Biochemist: The target is a bacterial carrier domain-containing protein, or possibly one domain of it, and the binder is an antibody Fv.

Target sequence: MTEQDILTAVQDIFRDNFDDDTLVITRETCADDIEDWDSLEQINLLTAIEKKFNIKFKLSDVRGLKDVGDLLDLVARMV

Starting binder: VH: QVQLVQSGAEVKKPGASVKVSCKAFGYTFTDYSIDWVRQAPGQGLEWVGWIQPDSGGTNYAQKFQGRVTMTRDTSISTAYMELSRLRSDDTAVYYCARESDSSRLDARLDYWGQGTMVTVSS VL: DIQMTQSPSSVSASVGDRVTIACRASQSIISFLNWYQQRPGKAPQLLIYAASTLQSGVPSRFSGSGSGTDFTLTINSLQPEDFATYYCQQFMSSLWTFGGGTKLEIK

Computed backbone of the complex, before any changes:
């Protein structure tokens, strides 16, 4: 599974969760770039990603994430 | 069993830096994150930040961003917190605490060090 | 940051009493809340995690309840060793915060 495959799937999850089919994410995208990306949406996004990729994040996996790039790297290590 | 042992009390002048150590015993150091929490005399608990010993990744409370650095030496199972440009209101007991190796849905600080008193006075 | 407000700031009670301590979050934290006990001169100790789950070794007279923004710690049949300060702490966000504490004094 390539990074681009992971990015495409994660972007679809973002678009669905934020109800915005025009949303574009990059490795540099962070919570400050998306107005509705608060702690609750973080939980929802991570839960959807776990379901999509059939993976389970520990707290230590996700507490240090600062942007989408970190998230893509984490998913890539776990698939 | 699981134990976190911290370095001894420090007395510093304003403008100085302090580095507190936290040595882990009784578990695999790199499997669990370490959080740092401080408590000014007569006051409540204040979260300072967190380090993942395996990756060295950190996250700091906004209040301490730019003044705190958390590091570790995995060869001796020791975490460090360094606070720079000390002010009198940095006087506190500084605790390290182990984060449970658990789901993100039930995280907690299950073991605490004994605390390190840092006094900043002119 | 998510602000945690505890009430009361202190409470005085007798051995055998039932005591409740409140914690309120500035926004919903679902059930991502822990309670800690700190005896005078000691490090904090984990008491309850995920709002209602007792940590191993904690007496059953302690219980936690609540979800969303309003949480309660209850001590049934207060014992002398329960003289301590109690803190709630949210882990909803990556930037953890504690409540201001509730000091429990035994009459």
């Amino acid at each position: 599974m390539t990074e681009q495959d992971i990015l495409t799937a994660v972007q679809d999850i973002f678009r669905d969760n934020f109800d915005d089919d025009t949303l574009v994410i990059t490795r540099e995208t962070c919570a400050d770039d998306i107005e509705d990306w608060d702690s609750l949406e973080q939980i929802n996004l991570l839960t959807a990603i776990e379901k999509k990729f059939n993976i389970k994040f520990k707290l230590s996996d996700v507490r240090g994430l600062k942007d989408v790039g970190d998230l893509l790297d984490l998913v890539a290590r776990m698939v | 069993q699981v134990q976190l042992v911290q370095s001894g009390a420090e007395v510093k002048k304003p403008g100085a830096s302090v580095k507190v150590s936290c040595k882990a015993f009784g578990y695999t150091f790199t499997d669990y994150s370490i959080d740092w929490v401080r408590q000014a005399p007569g006051q409540g608990l204040e979260w300072v930040g967190w380090i993942q010993p395996d990756s060295g990744g950190t996250n700091y409370a906004q209040k301490f961003q730019g003044r705190v650095t958390m590091t570790r030496d995995t060869s001796i199972s020791t975490a460090y917190m360094e606070l720079s440009r000390l002010r009198s209101d940095d006087t506190a007991v500084y605790y390290c605490a182990r984060e449970s190796d658990s789901s993100r849905l039930d995280a907690r600080l299950d073991y605490w060090g004994q605390g390190t008193m840092v006094t900043v006075s002119s | 940051d998510i602000q945690m407000t505890q009430s009361p700031s202190s409470v005085s009670a007798s051995v055998g009493d039932r005591v409740t301590i409140a914690c309120r979050a500035s926004q919903s934290i679902i059930s991502f809340l822990n309670w800690y006990q700190q005896r005078p001169g000691k490090a904090p100790q984990l008491l309850i995690y995920a709002a209602s789950t007792l940590q191993s070794g904690v007496p059953s007279r302690f219980s936690g309840s609540g979800s969303g923004t309003d949480f309660t710690l209850t001590i049934n049949s207060l014992q002398p060793e329960d003289f301590a300060t109690y803190y709630c702490q949210q882990f909803m966000s990556s930037l953890w915060t504690f409540g201001g504490g509730t000091k429990l004094e035994i009459k």

Where is the site?

Structural biologist: On a largely helical surface, where the target's nonpolar Leu40, Ile43, Leu46, Leu59 and Val62 lie alongside its charged Glu50, Lys58 and Arg63. HC and LC mark the binder's heavy and light chains, each numbered sequentially. All structures and outcomes here are computed predictions, unverified by measurement.

Biochemist: Gain, loss or no change from LC M92Y?

Structural biologist: A predicted loss. LC Met92 in CDR-L3 rests against target Ser39, Leu40 and Ile43. The variant cannot be placed reliably, but a rigid ring may be too bulky there.

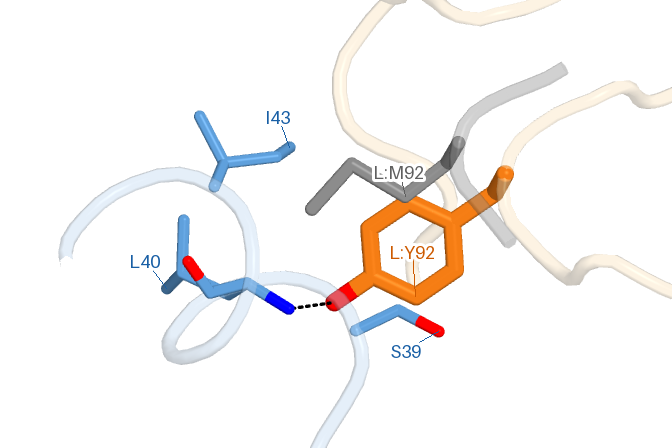
LC M92Y beside target Ser39, Leu40 and Ile43, with the old side chain gray, the new one orange and target residues blue. Dashes in these pictures mark polar contacts in a single prediction; only those that persist from model to model count as bonds in the text.

Biochemist: Is the design with HC D101L and LC S94D a stronger or weaker binder than the parent sequence, our best so far?

Structural biologist: Weaker, by prediction. Leucine cannot keep the salt bridge from HC Asp101 in CDR-H3 to target Lys58, while LC Ser94 only grazes target Arg63. The new arrangement is uncertain, and either mutation could be responsible.

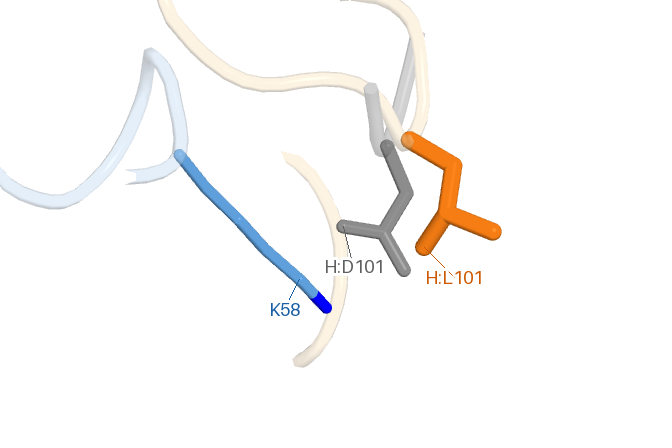
HC D101L overlaid on the parent pose, near target Lys58.

Biochemist: Could LC W96I boost affinity?

Structural biologist: No, it is expected to reduce it. LC Trp96 in CDR-L3 lies against target Leu59 and Arg63. Isoleucine's placement is unresolved, but it probably cannot cover both.

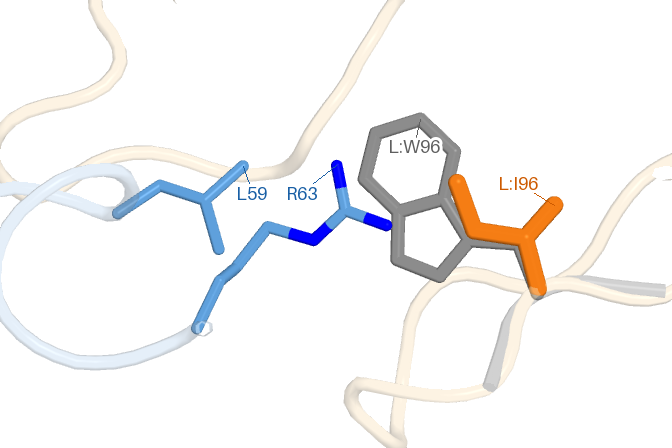
LC W96I overlaid on the parent pose, with target Leu59 and Arg63.

Biochemist: Does LC W96Y push affinity up or down?

Structural biologist: Down, in the model, with no dependable geometry. Tyrosine keeps a ring, so aromatic character alone seems insufficient against target Leu59 and Arg63.

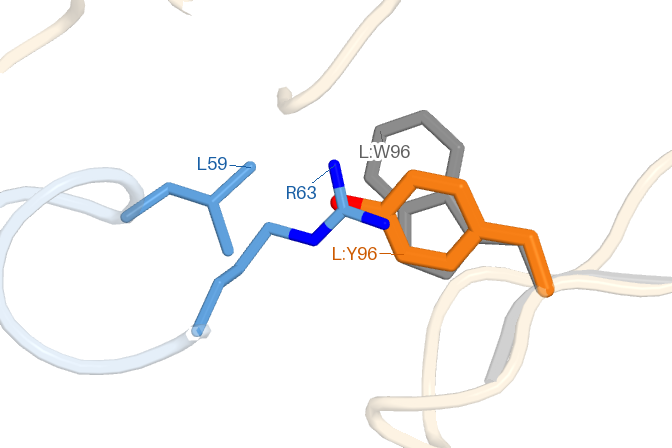
LC W96Y overlaid on the parent pose, with target Leu59 and Arg63.

Biochemist: Estimate whether LC W96L improves, impairs or maintains binding.

Structural biologist: It impairs predicted binding, again leaving the contacts uncertain. All three replacements are smaller, suggesting that tryptophan's broad face matters. LC Trp96 stays.

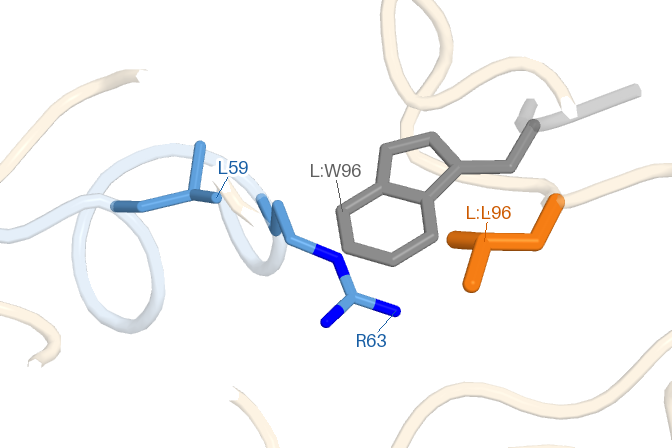
LC W96L with target Leu59 and Arg63.

Biochemist: Is HC A107E an improvement over the parent sequence?

Structural biologist: No, a predicted step backward. HC Ala107 in CDR-H3 sits against target Leu59. No trustworthy structure emerges, but a larger, charged group plausibly suits that nonpolar neighbor poorly.

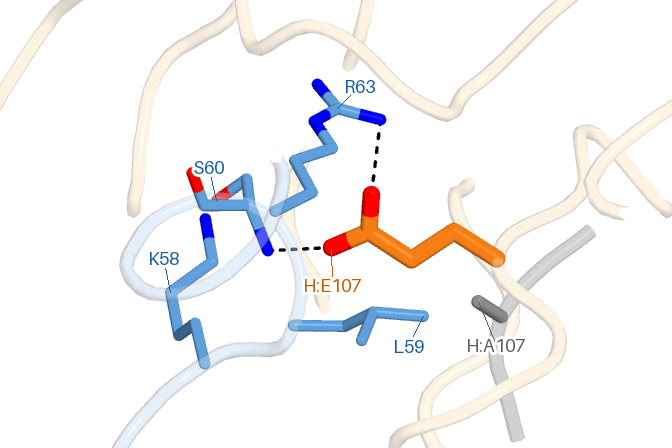
HC A107E with target Lys58, Leu59, Ser60 and Arg63.

Biochemist: Gain, loss or no change from HC R104K?

Structural biologist: A computed loss. HC Arg104 in CDR-H3 lies along target Leu46, Leu59 and Val62, hydrogen-bonds to Thr47 and forms a salt bridge with Glu50. Lysine's position is unclear; it keeps the charge but may lack the reach and flat guanidinium surface.

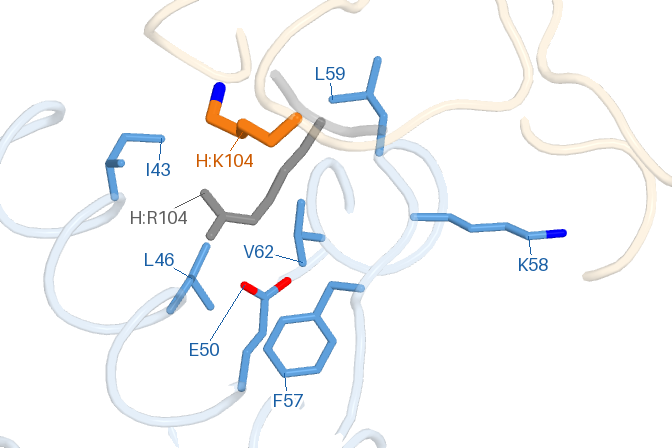
HC R104K with target Leu46, Glu50, Leu59 and Val62.

Biochemist: Is the HC R104W design stronger or weaker than the parent sequence?

Structural biologist: Neither, it is predicted to be about on par. Tryptophan adds target Ile43 and Phe57 and contacts Glu50 through packing and a hydrogen bond, but gives up the salt bridge and the Thr47 bond. HC Trp50 also loses packing against target Gly64, as does HC Glu99 against target Arg63. These changes may cancel, and arginine stays.

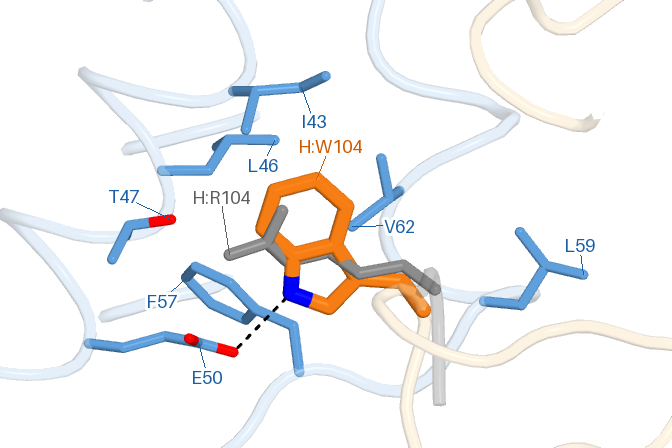
HC R104W with target Ile43, Thr47, Glu50 and Phe57.

Biochemist: Could HC S33E boost affinity?

Structural biologist: No, modelled binding falls. HC Ser33 in CDR-H1 only brushes target Ser60, and the variant has no reliable placement, so the contacts do not explain this.

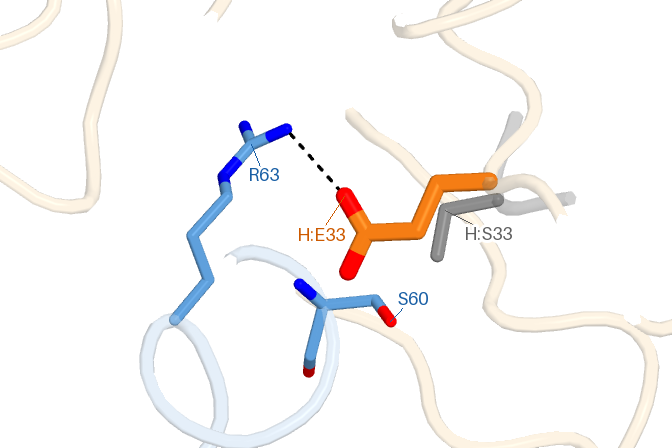
HC S33E with target Ser60 and Arg63.

Biochemist: Does HC R104F move affinity up or down?

Structural biologist: Up, by prediction. Phenylalanine trades arginine's polar links for a ring set among target Ile43, Leu46, Glu50, Phe57 and Leu59, plus a backbone-to-backbone hydrogen bond with Phe57. This mostly nonpolar pocket seems to suit a compact aromatic. LC Ile30 also gains target Leu40, although HC Trp50 loses packing against target Gly64, and HC Glu99 against target Leu59. This becomes the parent sequence.

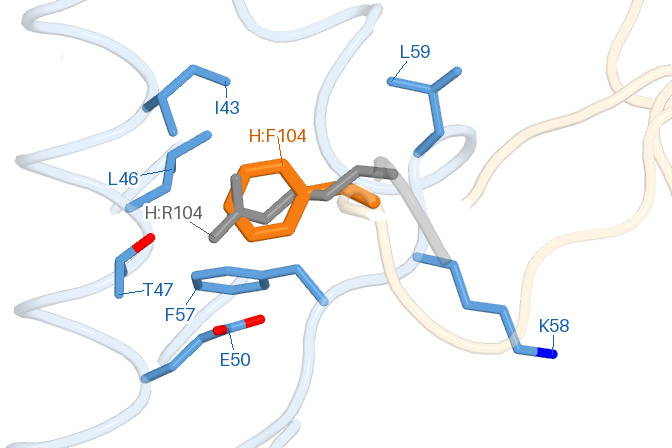
HC R104F with target Ile43, Leu46, Glu50, Phe57 and Leu59.

Biochemist: Estimate whether HC D31Q with HC D101M improves, impairs or maintains binding.

Structural biologist: The pair greatly impairs predicted binding. HC Asp31 in CDR-H1 hardly reaches target Lys58, whereas HC Asp101 lies against it and hydrogen-bonds to the target's Leu59 backbone. Losing that bond may matter, but the new contacts are unknown and neither mutation is isolated.

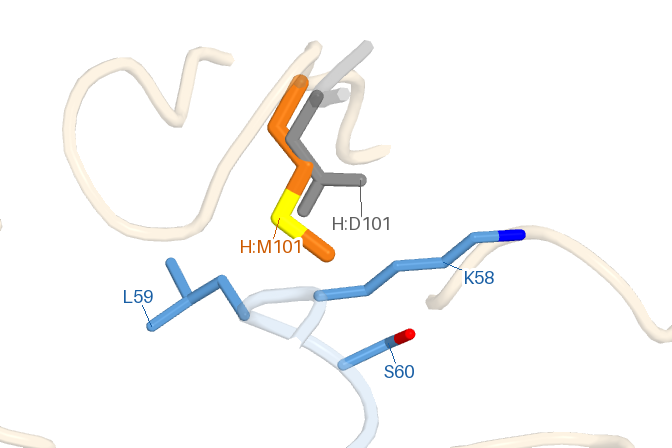
HC D101M with target Lys58, Leu59 and Ser60.

Biochemist: Is HC L105W with LC M92I an improvement?

Structural biologist: No, it is about level in the model. HC Trp105 settles against target Ile43 and Thr47, which leucine only skims. LC Ile92 keeps target Leu40 and Ile43 but loses Ser39. The effects may offset each other, and neither mutation is kept.

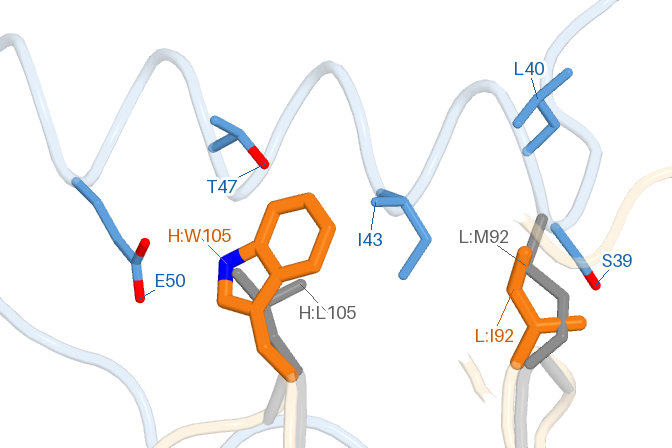
LC M92I and HC L105W with target Ser39, Leu40, Ile43 and Thr47.

Biochemist: Gain, loss or no change from HC E99R with HC D101G?

Structural biologist: A large predicted loss. HC Glu99 forms a salt bridge with target Arg63, which arginine could repel. Glycine removes the HC Asp101 side chain that meets target Lys58 and the Leu59 backbone. Either could hurt, and the bound geometry is unresolved.

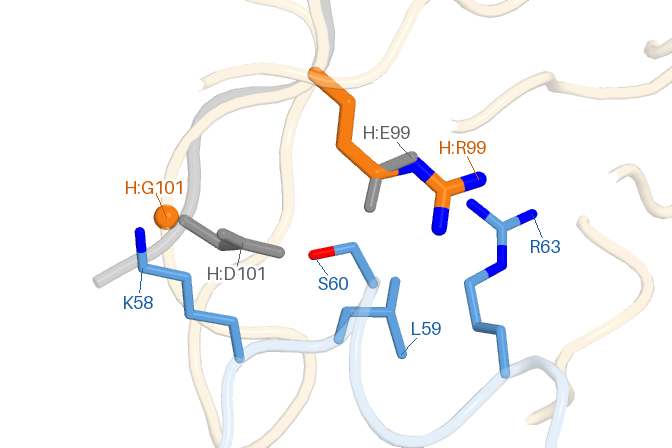
HC D101G and HC E99R overlaid on the parent pose, with target Lys58, Leu59 and Arg63.

Biochemist: Is the design with HC A107G and LC F32L stronger or weaker?

Structural biologist: Stronger, as computed. Glycine retains little of alanine's contact with target Leu59, while HC Glu99 regains packing there, perhaps given more room. In CDR-L1, leucine meets target Ile43 as phenylalanine does, though LC Met92 loses that contact. Neither mutation can take sole credit, and both enter the parent sequence.

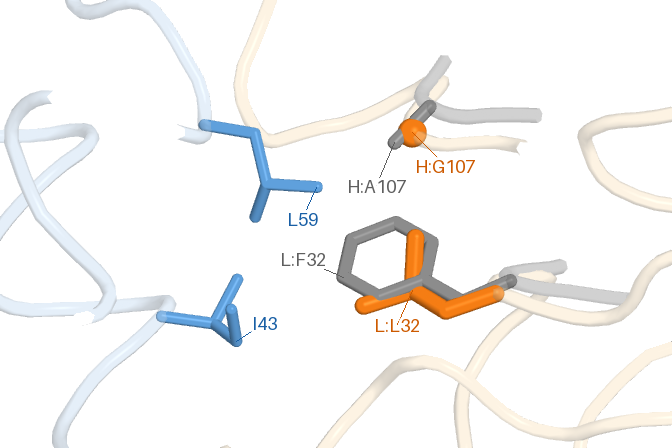
LC F32L and HC A107G with target Ile43 and Leu59.

Biochemist: Could HC D101F with HC S103I boost affinity?

Structural biologist: No, expected binding drops sharply. HC Asp101 now rests against target Lys58 and hydrogen-bonds to Ser60 and the backbone of Leu59 and Ser60. HC Ser103 lightly touches target Phe57 through Leu59. The variant cannot be positioned with confidence, but two bulkier nonpolar groups may disrupt this polar network.

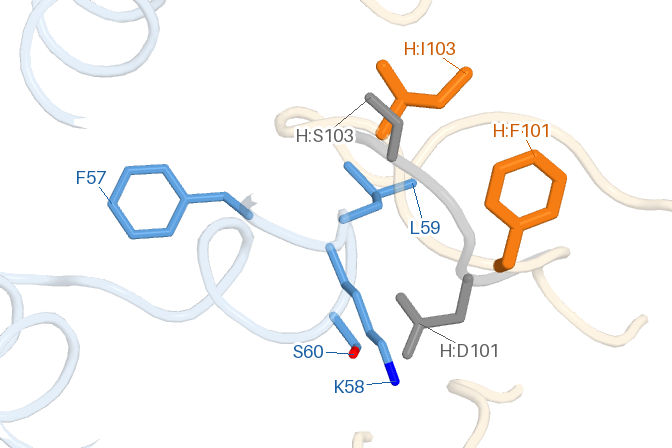
HC D101F and HC S103I overlaid on the parent pose, with target Phe57 through Ser60.

Biochemist: Does LC L32M push affinity up or down?

Structural biologist: Up, the model predicts. Both side chains contact target Ile43, but flexible methionine may let the loops settle better. LC Met92 regains target Ile43, HC Asp101 forms a salt bridge with target Lys58, and the backbones of HC Ser102 and target Leu59 form a hydrogen bond. The mutation is carried forward.

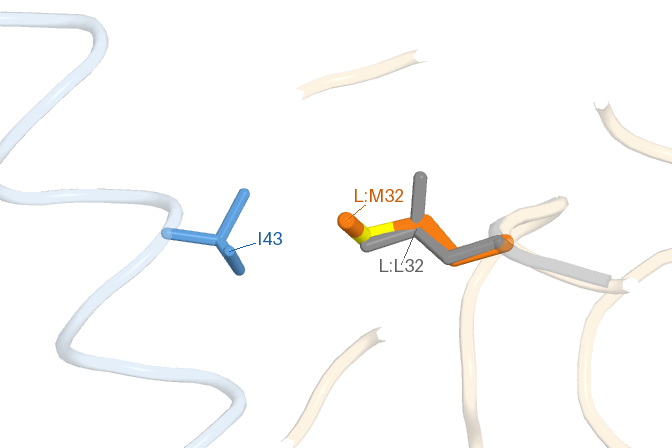
LC L32M with target Ile43.

Biochemist: Estimate whether HC S103D with LC S93P improves, impairs or maintains binding.

Structural biologist: It is expected to impair binding. HC position 103 stays peripheral, while proline exchanges serine's glancing contact with target Ser39 for packing against Gln42, Ile43 and Val62. LC Ser94 gains a hydrogen bond to target Ser39 but loses its backbone bond to Arg63, and HC Asp101 loses its bond to target Ser60. Those losses may outweigh the added packing.

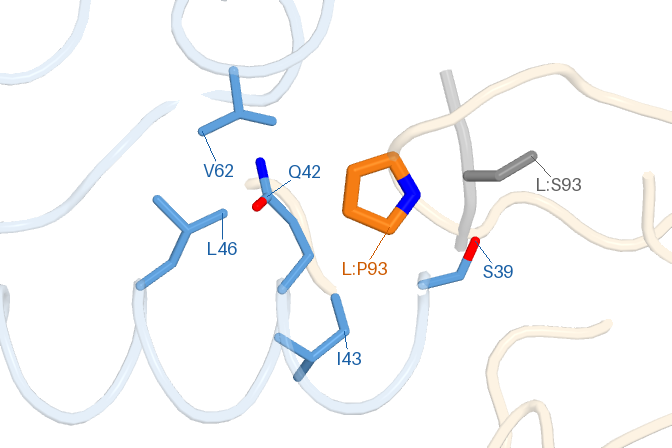
LC S93P, with the old binder overlaid on the new pose, near target Ser39, Gln42, Ile43 and Val62.

Biochemist: Is HC F104R an improvement over the parent sequence?

Structural biologist: No, a large predicted step backward. Arginine recovers its polar links to target Thr47 and Glu50 but loses packing against Ile43, Glu50 and Phe57, along with the Phe57 backbone bond. Filling this pocket apparently matters more than pairing charges.

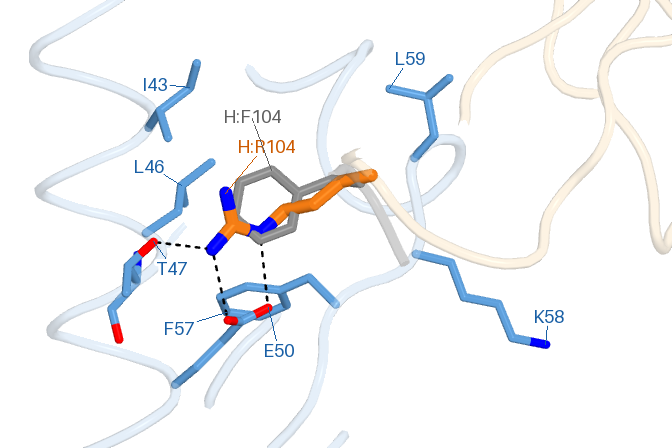
HC F104R with target Ile43, Thr47, Glu50 and Phe57.

Biochemist: Which design comes out best overall?

Structural biologist: The one carrying HC R104F, HC A107G and LC F32M relative to the start. Its predicted binding is far better than the starting design's, with moderate confidence in the interface.

Final binder: VH: QVQLVQSGAEVKKPGASVKVSCKAFGYTFTDYSIDWVRQAPGQGLEWVGWIQPDSGGTNYAQKFQGRVTMTRDTSISTAYMELSRLRSDDTAVYYCARESDSSFLDGRLDYWGQGTMVTVSS VL: DIQMTQSPSSVSASVGDRVTIACRASQSIISMLNWYQQRPGKAPQLLIYAASTLQSGVPSRFSGSGSGTDFTLTINSLQPEDFATYYCQQFMSSLWTFGGGTKLEIK

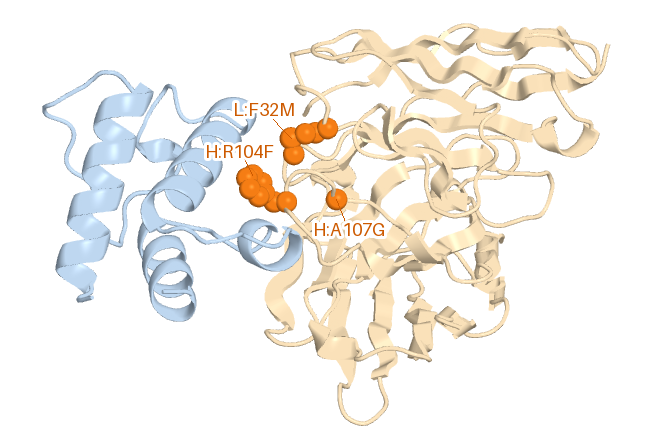
The whole final complex, with the target pale blue, the binder pale orange and side chains that differ from the start as orange spheres.

Biochemist: What does this target want from a binder?

Structural biologist: The predictions favor phenylalanine at HC 104, in the pocket lined by target Ile43, Leu46, Phe57, Leu59 and Val62, and tryptophan at LC 96, across target Leu59 and Arg63. They favor flexible methionines at LC 32 and LC 92 around target Ile43, with LC Ile30 alongside, and a very small residue at HC 107.

The best model also keeps acids facing the target's basic residues: HC Asp35 and HC Glu99 with Arg63, and HC Asp101 with Lys58. Every design replacing HC Asp101 fares worse, though each carries a second mutation. The predictions argue against shrinking LC Trp96, tyrosine at LC 92, glutamate at HC 33 or HC 107, and a positive charge at HC 104.